# Designing a nanobody against an ATP synthase epsilon chain

How does a binder grip a surface that mixes charged side chains with greasy ones and exposed backbone? Charges need partners, nonpolar groups need cover, and backbone needs hydrogen bonds, all within a small area. This site lies on the ATP synthase epsilon chain of an unclassified Candidatus Omnitrophota organism, and the binder is a 120-residue nanobody.

Target sequence: MSNFDLTVITPEGVIYDEKIDMVIVPGKEGGLGILSHHIPLISALKKGEIRIKKEEKRKKIEIEKGFMKVDKDGVEILIQTTVNSQQ

Starting nanobody: QVQLQESGGGLVQAGGSLRLSCAASGSFSTNLYTDWDRQAPGKQRELVATILRDGSTNYADSVKGRFTISRDNAKNTVYLQMNSLKPEDTAVYYCNADIEMRSGNIDEYWGQGTQVTVSS

The predicted pose of the binder on its target:
Amino acid sequence: MSNFDLTVITPEGVIYDEKIDMVIVPGKEGGLGILSHHIPLISALKKGEIRIKKEEKRKKIEIEKGFMKVDKDGVEILIQTTVNSQQ
Amino acid sequence: QVQLQESGGGLVQAGGSLRLSCAASGSFSTNLYTDWDRQAPGKQRELVATILRDGSTNYADSVKGRFTISRDNAKNTVYLQMNSLKPEDTAVYYCNADIEMRSGNIDEYWGQGTQVTVSS
Repeated sequence: MSNFDLTVITPEGVIYDEKIDMVIVPGKEGGLGILSHHIPLISALKKGEIRIKKEEKRKKIEIEKGFMKVDKDGVEILIQTTVNSQQ
Repeated sequence: QVQLQESGGGLVQAGGSLRLSCAASGSFSTNLYTDWDRQAPGKQRELVATILRDGSTNYADSVKGRFTISRDNAKNTVYLQMNSLKPEDTAVYYCNADIEMRSGNIDEYWGQGTQVTVSS
């Protein structure tokens, strides 16, 4: 399986930085899935879950809002978390 | 409620072909991706092929050039065309999908599996 880099960033720092197989995000206009070599894309994210697939492993990150940038180097997601945004 | 149902498995001789189907039924907004996974007795489940909503695909190295994943949106059905089958392809094949409901909730669904047996 082809993979790609995913970086997830909060105001407090990087919380995820690995090569993965697929990521599903809650785009403002609906859910979006990203595989390796996806065309360039910028998408605003609404409240929901980032869903990460790496081999047989699954990980979810709850978010309040964010932005995703996809380019040839990988995927970068900037977020405000439901848990980490409480202050 | 969403259900995934696999079909098309069976017994086939090495070098033969089979086409698996994964039909999605129920009320939902969007199928975001469909995976085909397989599990042989005593082995870990492995990802075989993926198709995204936008038509992008990815394949395990062990099946590249032999298997093709495709989709018929009118029937809400994803197919796995398996050519040049080998005894090592013997497994239960499962379809798996993330499905977005009208509420905006996204959940993962699995089918019950279909057996593929490739005789030497």

All structures and binding effects here are model predictions, and experiments might show otherwise. Residues are numbered sequentially along each chain, not by an antibody scheme. Every mutation is in the binder, and each mutant is compared with the parent sequence, the best design so far.

## Y33R+L52K

Would the binder hold the target more firmly with Y33R+L52K? No, less firmly, by prediction. Binder Tyr33 in CDR1 packs against target Met22, Ile24 and Lys53, and hydrogen-bonds to that lysine. Binder Leu52 in CDR2 covers target Met22, Gly33, Ile34 and Leu35. In a different pose, the new Lys52 pairs with target Asp21, while the new Arg33 bonds to target Glu55's backbone but sits near the like-charged Lys53. Lost packing and repulsion may both contribute.

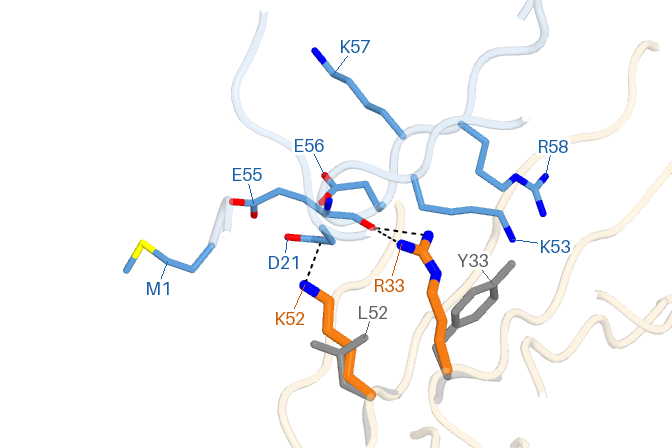
Y33R+L52K near target Asp21, Lys53 and Glu55, with the old binder laid onto the new pose; old side chains are gray, new ones orange and target residues blue. Dashes in these pictures mark polar contacts in a single prediction; the text follows the consensus of the predictions, so the two can differ.

## N58I

Is N58I deleterious to binding? Yes, severely so in the model. Binder Asn58 in CDR2 rests against target Met1 and hydrogen-bonds to the backbone of target Ser2. Isoleucine's side chain cannot form that bond, which may be why no reliable pose emerges.

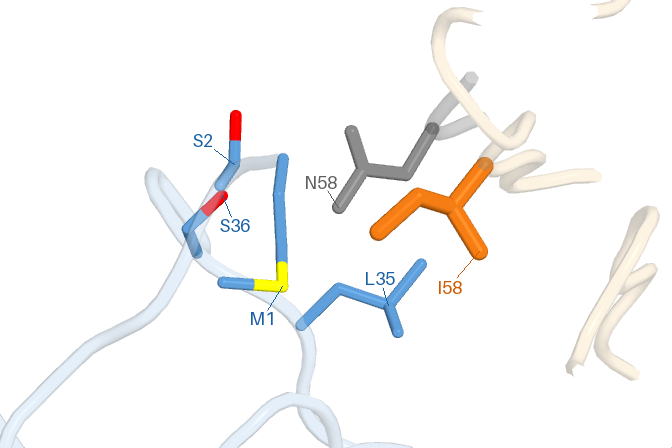
N58I beside target Met1 and Ser2.

## Y33R+D35E+N58T

Does Y33R+D35E+N58T improve or worsen binding? It is predicted to worsen it greatly. Besides replacing binder Tyr33 and Asn58, it lengthens binder Asp35, which forms a salt bridge with target Lys53. The model cannot place this mutant confidently, and no single mutation can be blamed.

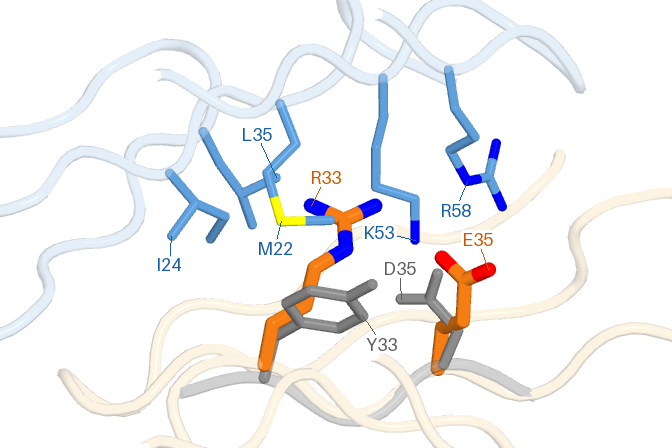
Y33R+D35E near target Met22, Lys53 and Arg58, with the mutant laid onto the parent's pose.

## Y59M

What is the call on Y59M: keep, cut or indifferent? Indifferent; predicted binding is about flat. Tyrosine and methionine at this CDR2 position both merely graze target Met1. The parent sequence stays.

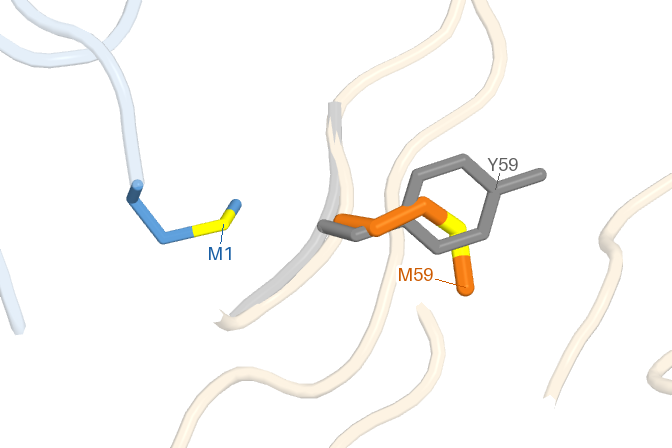
Y59M beside target Met1.

## L32N

Would L32N give a firmer hold? No, a far weaker one is expected, with no dependable pose. Binder Leu32 in CDR1 lies against target Gly31. Glycine leaves its backbone open to close packing, and polar asparagine probably covers it poorly.

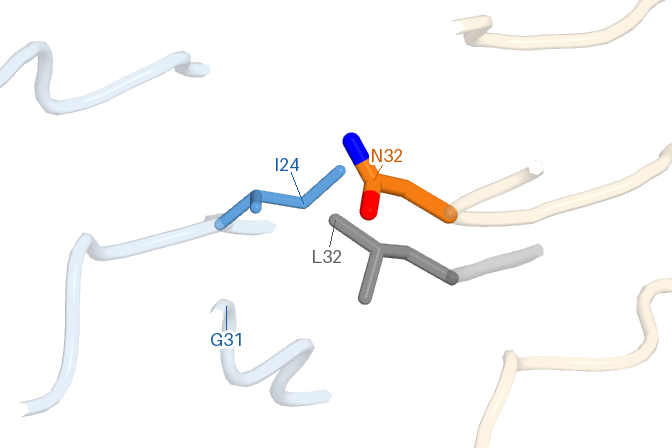
L32N beside target Ile24 and Gly31.

## L52R

Does L52R harm binding? Yes, badly, according to the model, which finds no convincing pose. Replacing binder Leu52 with arginine brings a long, charged side chain to the nonpolar patch around target Met22 and Leu35, where burial is probably costly.

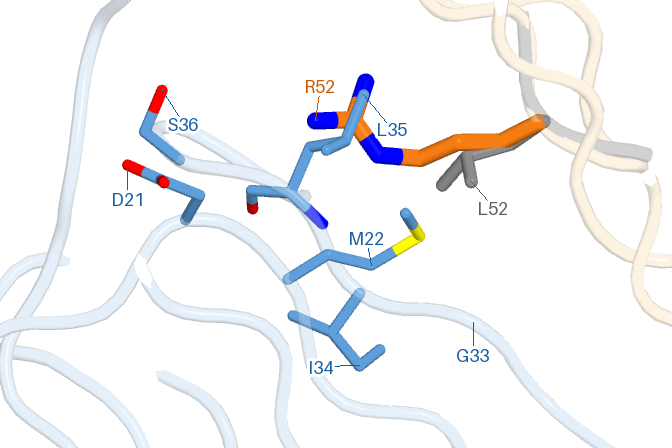
L52R near target Met22, Gly33, Ile34 and Leu35, with the mutant laid onto the parent's pose.

## D35Y+L52W+E100T

Is binding better or worse with D35Y+L52W+E100T? Worse, in the prediction, and the pose differs. Binder Tyr35 loses the salt bridge to target Lys53, and binder Trp52 leaves target Gly33 and Ile34. In CDR3, Thr100 makes no lasting contact where Glu100 bonds to target Gly31's backbone. Any of these losses could matter.

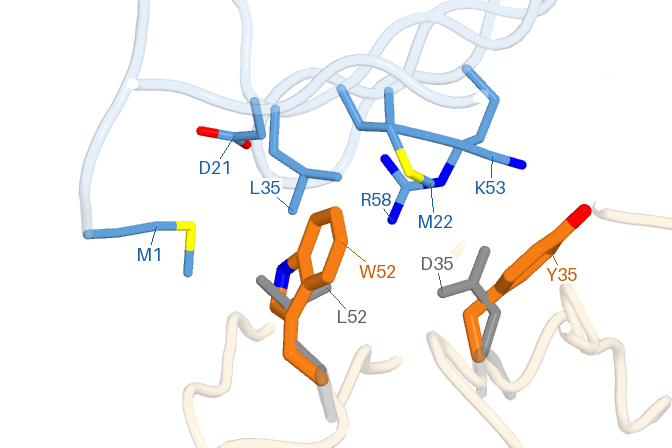
L52W+D35Y near target Met22, Leu35 and Lys53, with the old binder laid onto the new pose.

## L52W

Should L52W alone be kept or cut? Cut; modelled binding worsens. Tryptophan retains target Met22 and Leu35 but trades Gly33 and Ile34 for Met1, Asp21 and Lys53. The pose shifts, pulling binder Leu32 off target Gly31. The ring seems too bulky to sit where leucine does.

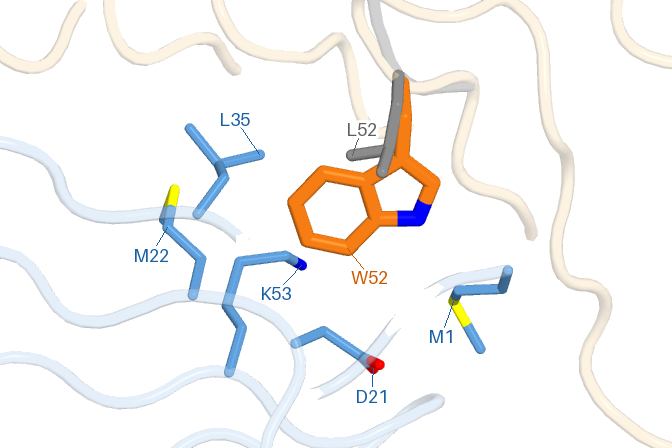
L52W near target Met1, Asp21, Met22, Leu35 and Lys53, with the old binder laid onto the new pose.

## R53H+D54N+Y59M

Would the binder grip more firmly with R53H+D54N+Y59M? Yes, the model expects so, and this becomes the parent sequence. All three sit at the fringe of the interface in CDR2. Binder His53 loses arginine's faint contact with target Gly31, while binder Asn54 and Met59 still only brush target His38 and Met1, respectively. These contacts do not explain the gain.

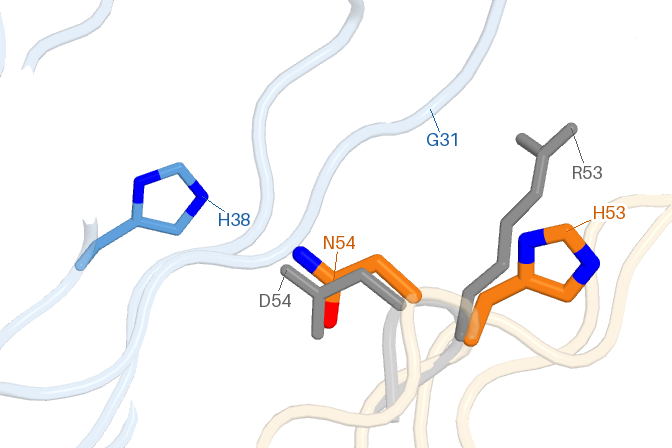
D54N+R53H near target Gly31 and His38.

## I106N

Is I106N detrimental? Yes, the predicted loss is large. Binder Ile106 in CDR3 packs against target Arg51 and hydrogen-bonds to it through the backbone. Asparagine keeps the bond but loses the packing, and binder Leu52 slips off target Ile34. Despite new salt bridges elsewhere, nonpolar cover for the arginine appears to matter.

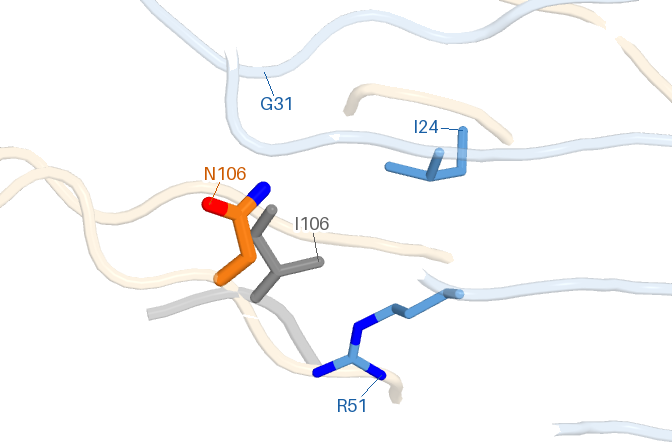
I106N near target Ile24, Gly31 and Arg51.

## D98E

Does D98E help or hurt? It hurts predicted binding. Binder Asp98 in CDR3 forms a salt bridge with target Arg51, which glutamate preserves while adding packing. The contacts leave the decline unexplained, though the longer side chain may fit less comfortably.

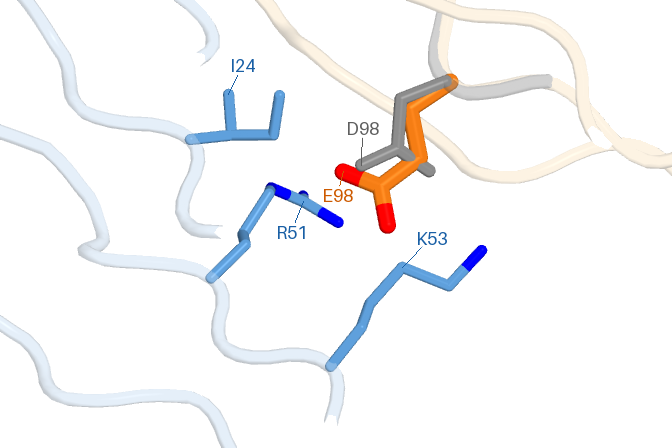
D98E near target Ile24, Arg51 and Lys53.

## D107S

Keep, cut or indifferent on D107S? Indifferent; computed binding hardly moves, so the parent sequence stands. Both aspartate and serine at this CDR3 position only skim target Arg51, so the charge seems dispensable.

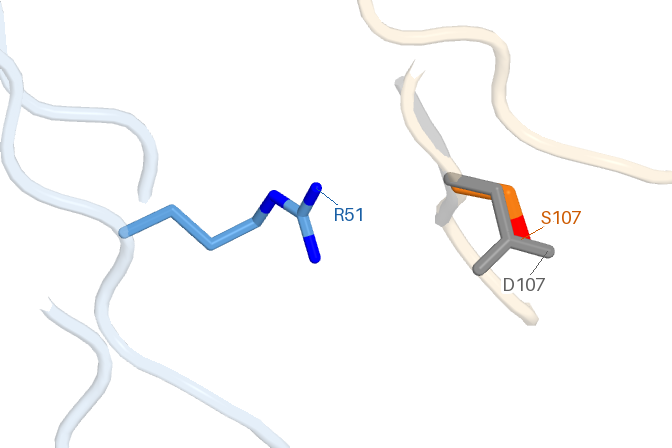
D107S beside target Arg51.

## E100Q+I106T+D107S

Would E100Q+I106T+D107S tighten the hold? No, the model predicts a much weaker one and offers no trustworthy pose. D107S is neutral alone, so suspicion falls on removing binder Glu100's charge near target Gly31, making binder position 106 more polar against target Arg51, or both.

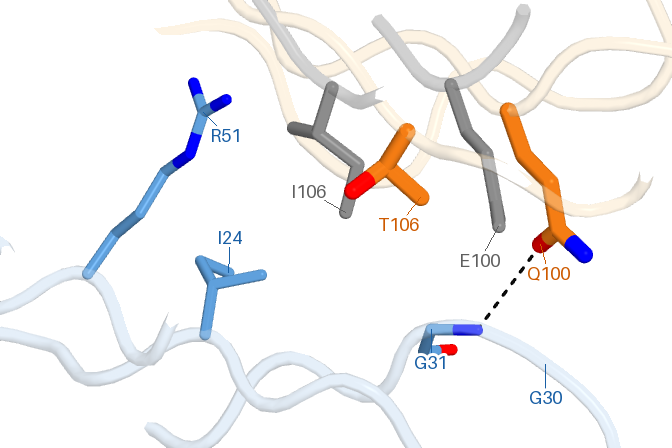
I106T+E100Q near target Gly30, Gly31 and Arg51.

## Y33G+I106V+D107S

Is Y33G+I106V+D107S deleterious? No, it is predicted to be advantageous, and it becomes the parent sequence. Binder Gly33 gives up tyrosine's packing on target Met22 and Ile24, while binder Val106 keeps both the backbone bond and the packing at target Arg51. Binder Ser107 stays marginal. Elsewhere, binder Leu32 reaches target Ile24 and binder Asp35 gains a salt bridge to target Arg58. Removing the ring may let its neighbors settle closer, but no mutant isolates that effect.

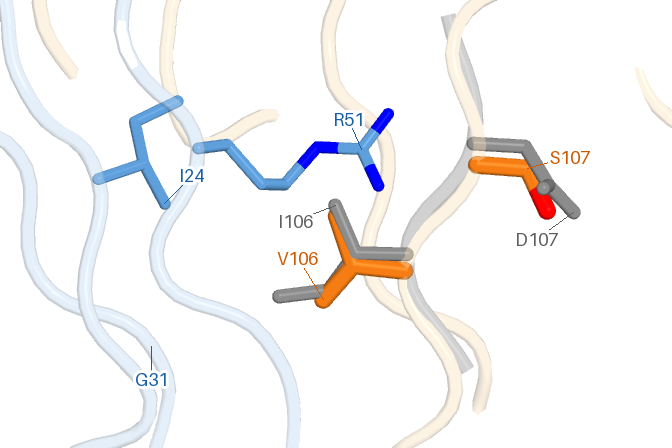
I106V+D107S near target Ile24, Gly31 and Arg51.

## E108D

Does E108D improve or worsen binding? It improves it in the model and is carried forward. Binder Glu108 in CDR3 pairs with target Arg58, whereas the shorter aspartate pairs with target Arg51 and Lys60. The same charge is probably better placed, and binder Asp35 already serves the arginine left behind.

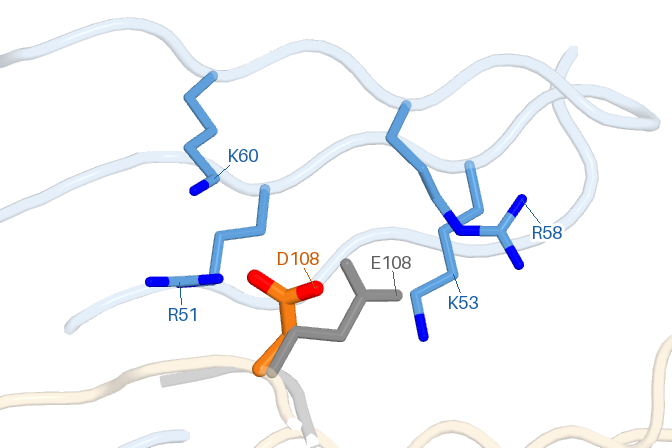
E108D among target Arg51, Lys53, Arg58 and Lys60.

## L52M+D98W+V106E

What is the call on L52M+D98W+V106E? Cut; predicted binding drops sharply, with no credible pose. The mutant replaces binder Leu52 on the nonpolar patch, removes binder Asp98's salt bridges to target Arg51 and Lys53, and puts a charge where binder Val106 packs. Their effects cannot be separated.

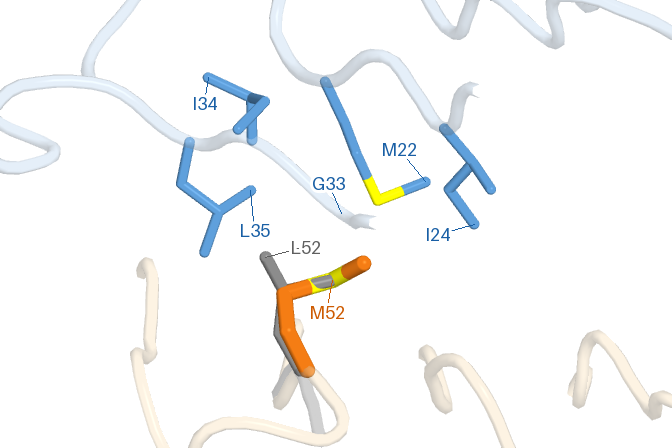
L52M near target Met22, Gly33, Ile34 and Leu35.

## N58L+N96Q+D98E

Would the binder hold on better with N58L+N96Q+D98E? No, far less well, by prediction. Binder Gln96 in CDR3 keeps asparagine's hydrogen bond to target Lys53, and binder Glu98 keeps both salt bridges. Binder Leu58, however, loses the bond to target Ser2, and framework Arg45 loses its bond to target Glu56's backbone. The missing bonds may contribute, though D98E is also unfavorable alone.

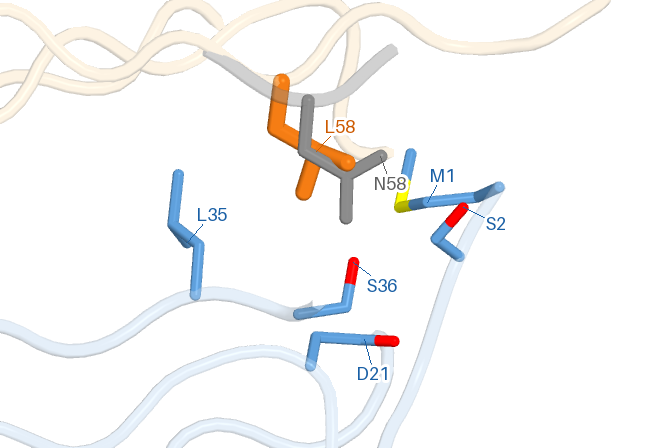
N58L near target Met1, Ser2 and Leu35.

## What this target wants

The best design carries Y33G+R53H+D54N+Y59M+I106V+D107S+E108D. Its interface is confidently modelled, and its predicted binding is far better than that of the starting nanobody.

Final nanobody: QVQLQESGGGLVQAGGSLRLSCAASGSFSTNLGTDWDRQAPGKQRELVATILHNGSTNMADSVKGRFTISRDNAKNTVYLQMNSLKPEDTAVYYCNADIEMRSGNVSDYWGQGTQVTVSS

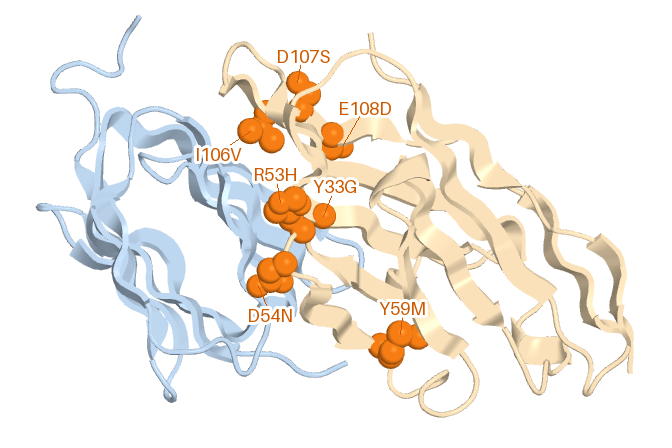
The final complex, with the target pale blue, the binder pale orange and side chains that differ from the start as orange spheres.

The predictions favor short acidic side chains facing the target's basic cluster of Arg51, Lys53, Arg58 and Lys60. Binder Asp35, Asp98 and Asp108 supply these, with help from framework Asp37.

They also favor moderately sized nonpolar groups: binder Leu52 on the patch around target Met22 and Leu35, binder Leu32 over target Ile24 and Gly31, and valine or isoleucine at binder position 106 against target Arg51. Hydrogen bonds complete the modelled interface, from binder Asn58 to target Ser2, binder Asn96 to target Lys53, and binder Glu100 to target Gly31. Binder positions 59 and 107 tolerate the mutations tried, and position 33 can do without its ring.

The model argues against positive charge or bulk at binder position 52, polar replacements at 32 and 106, a longer acid at 98, and giving up the asparagine at 58.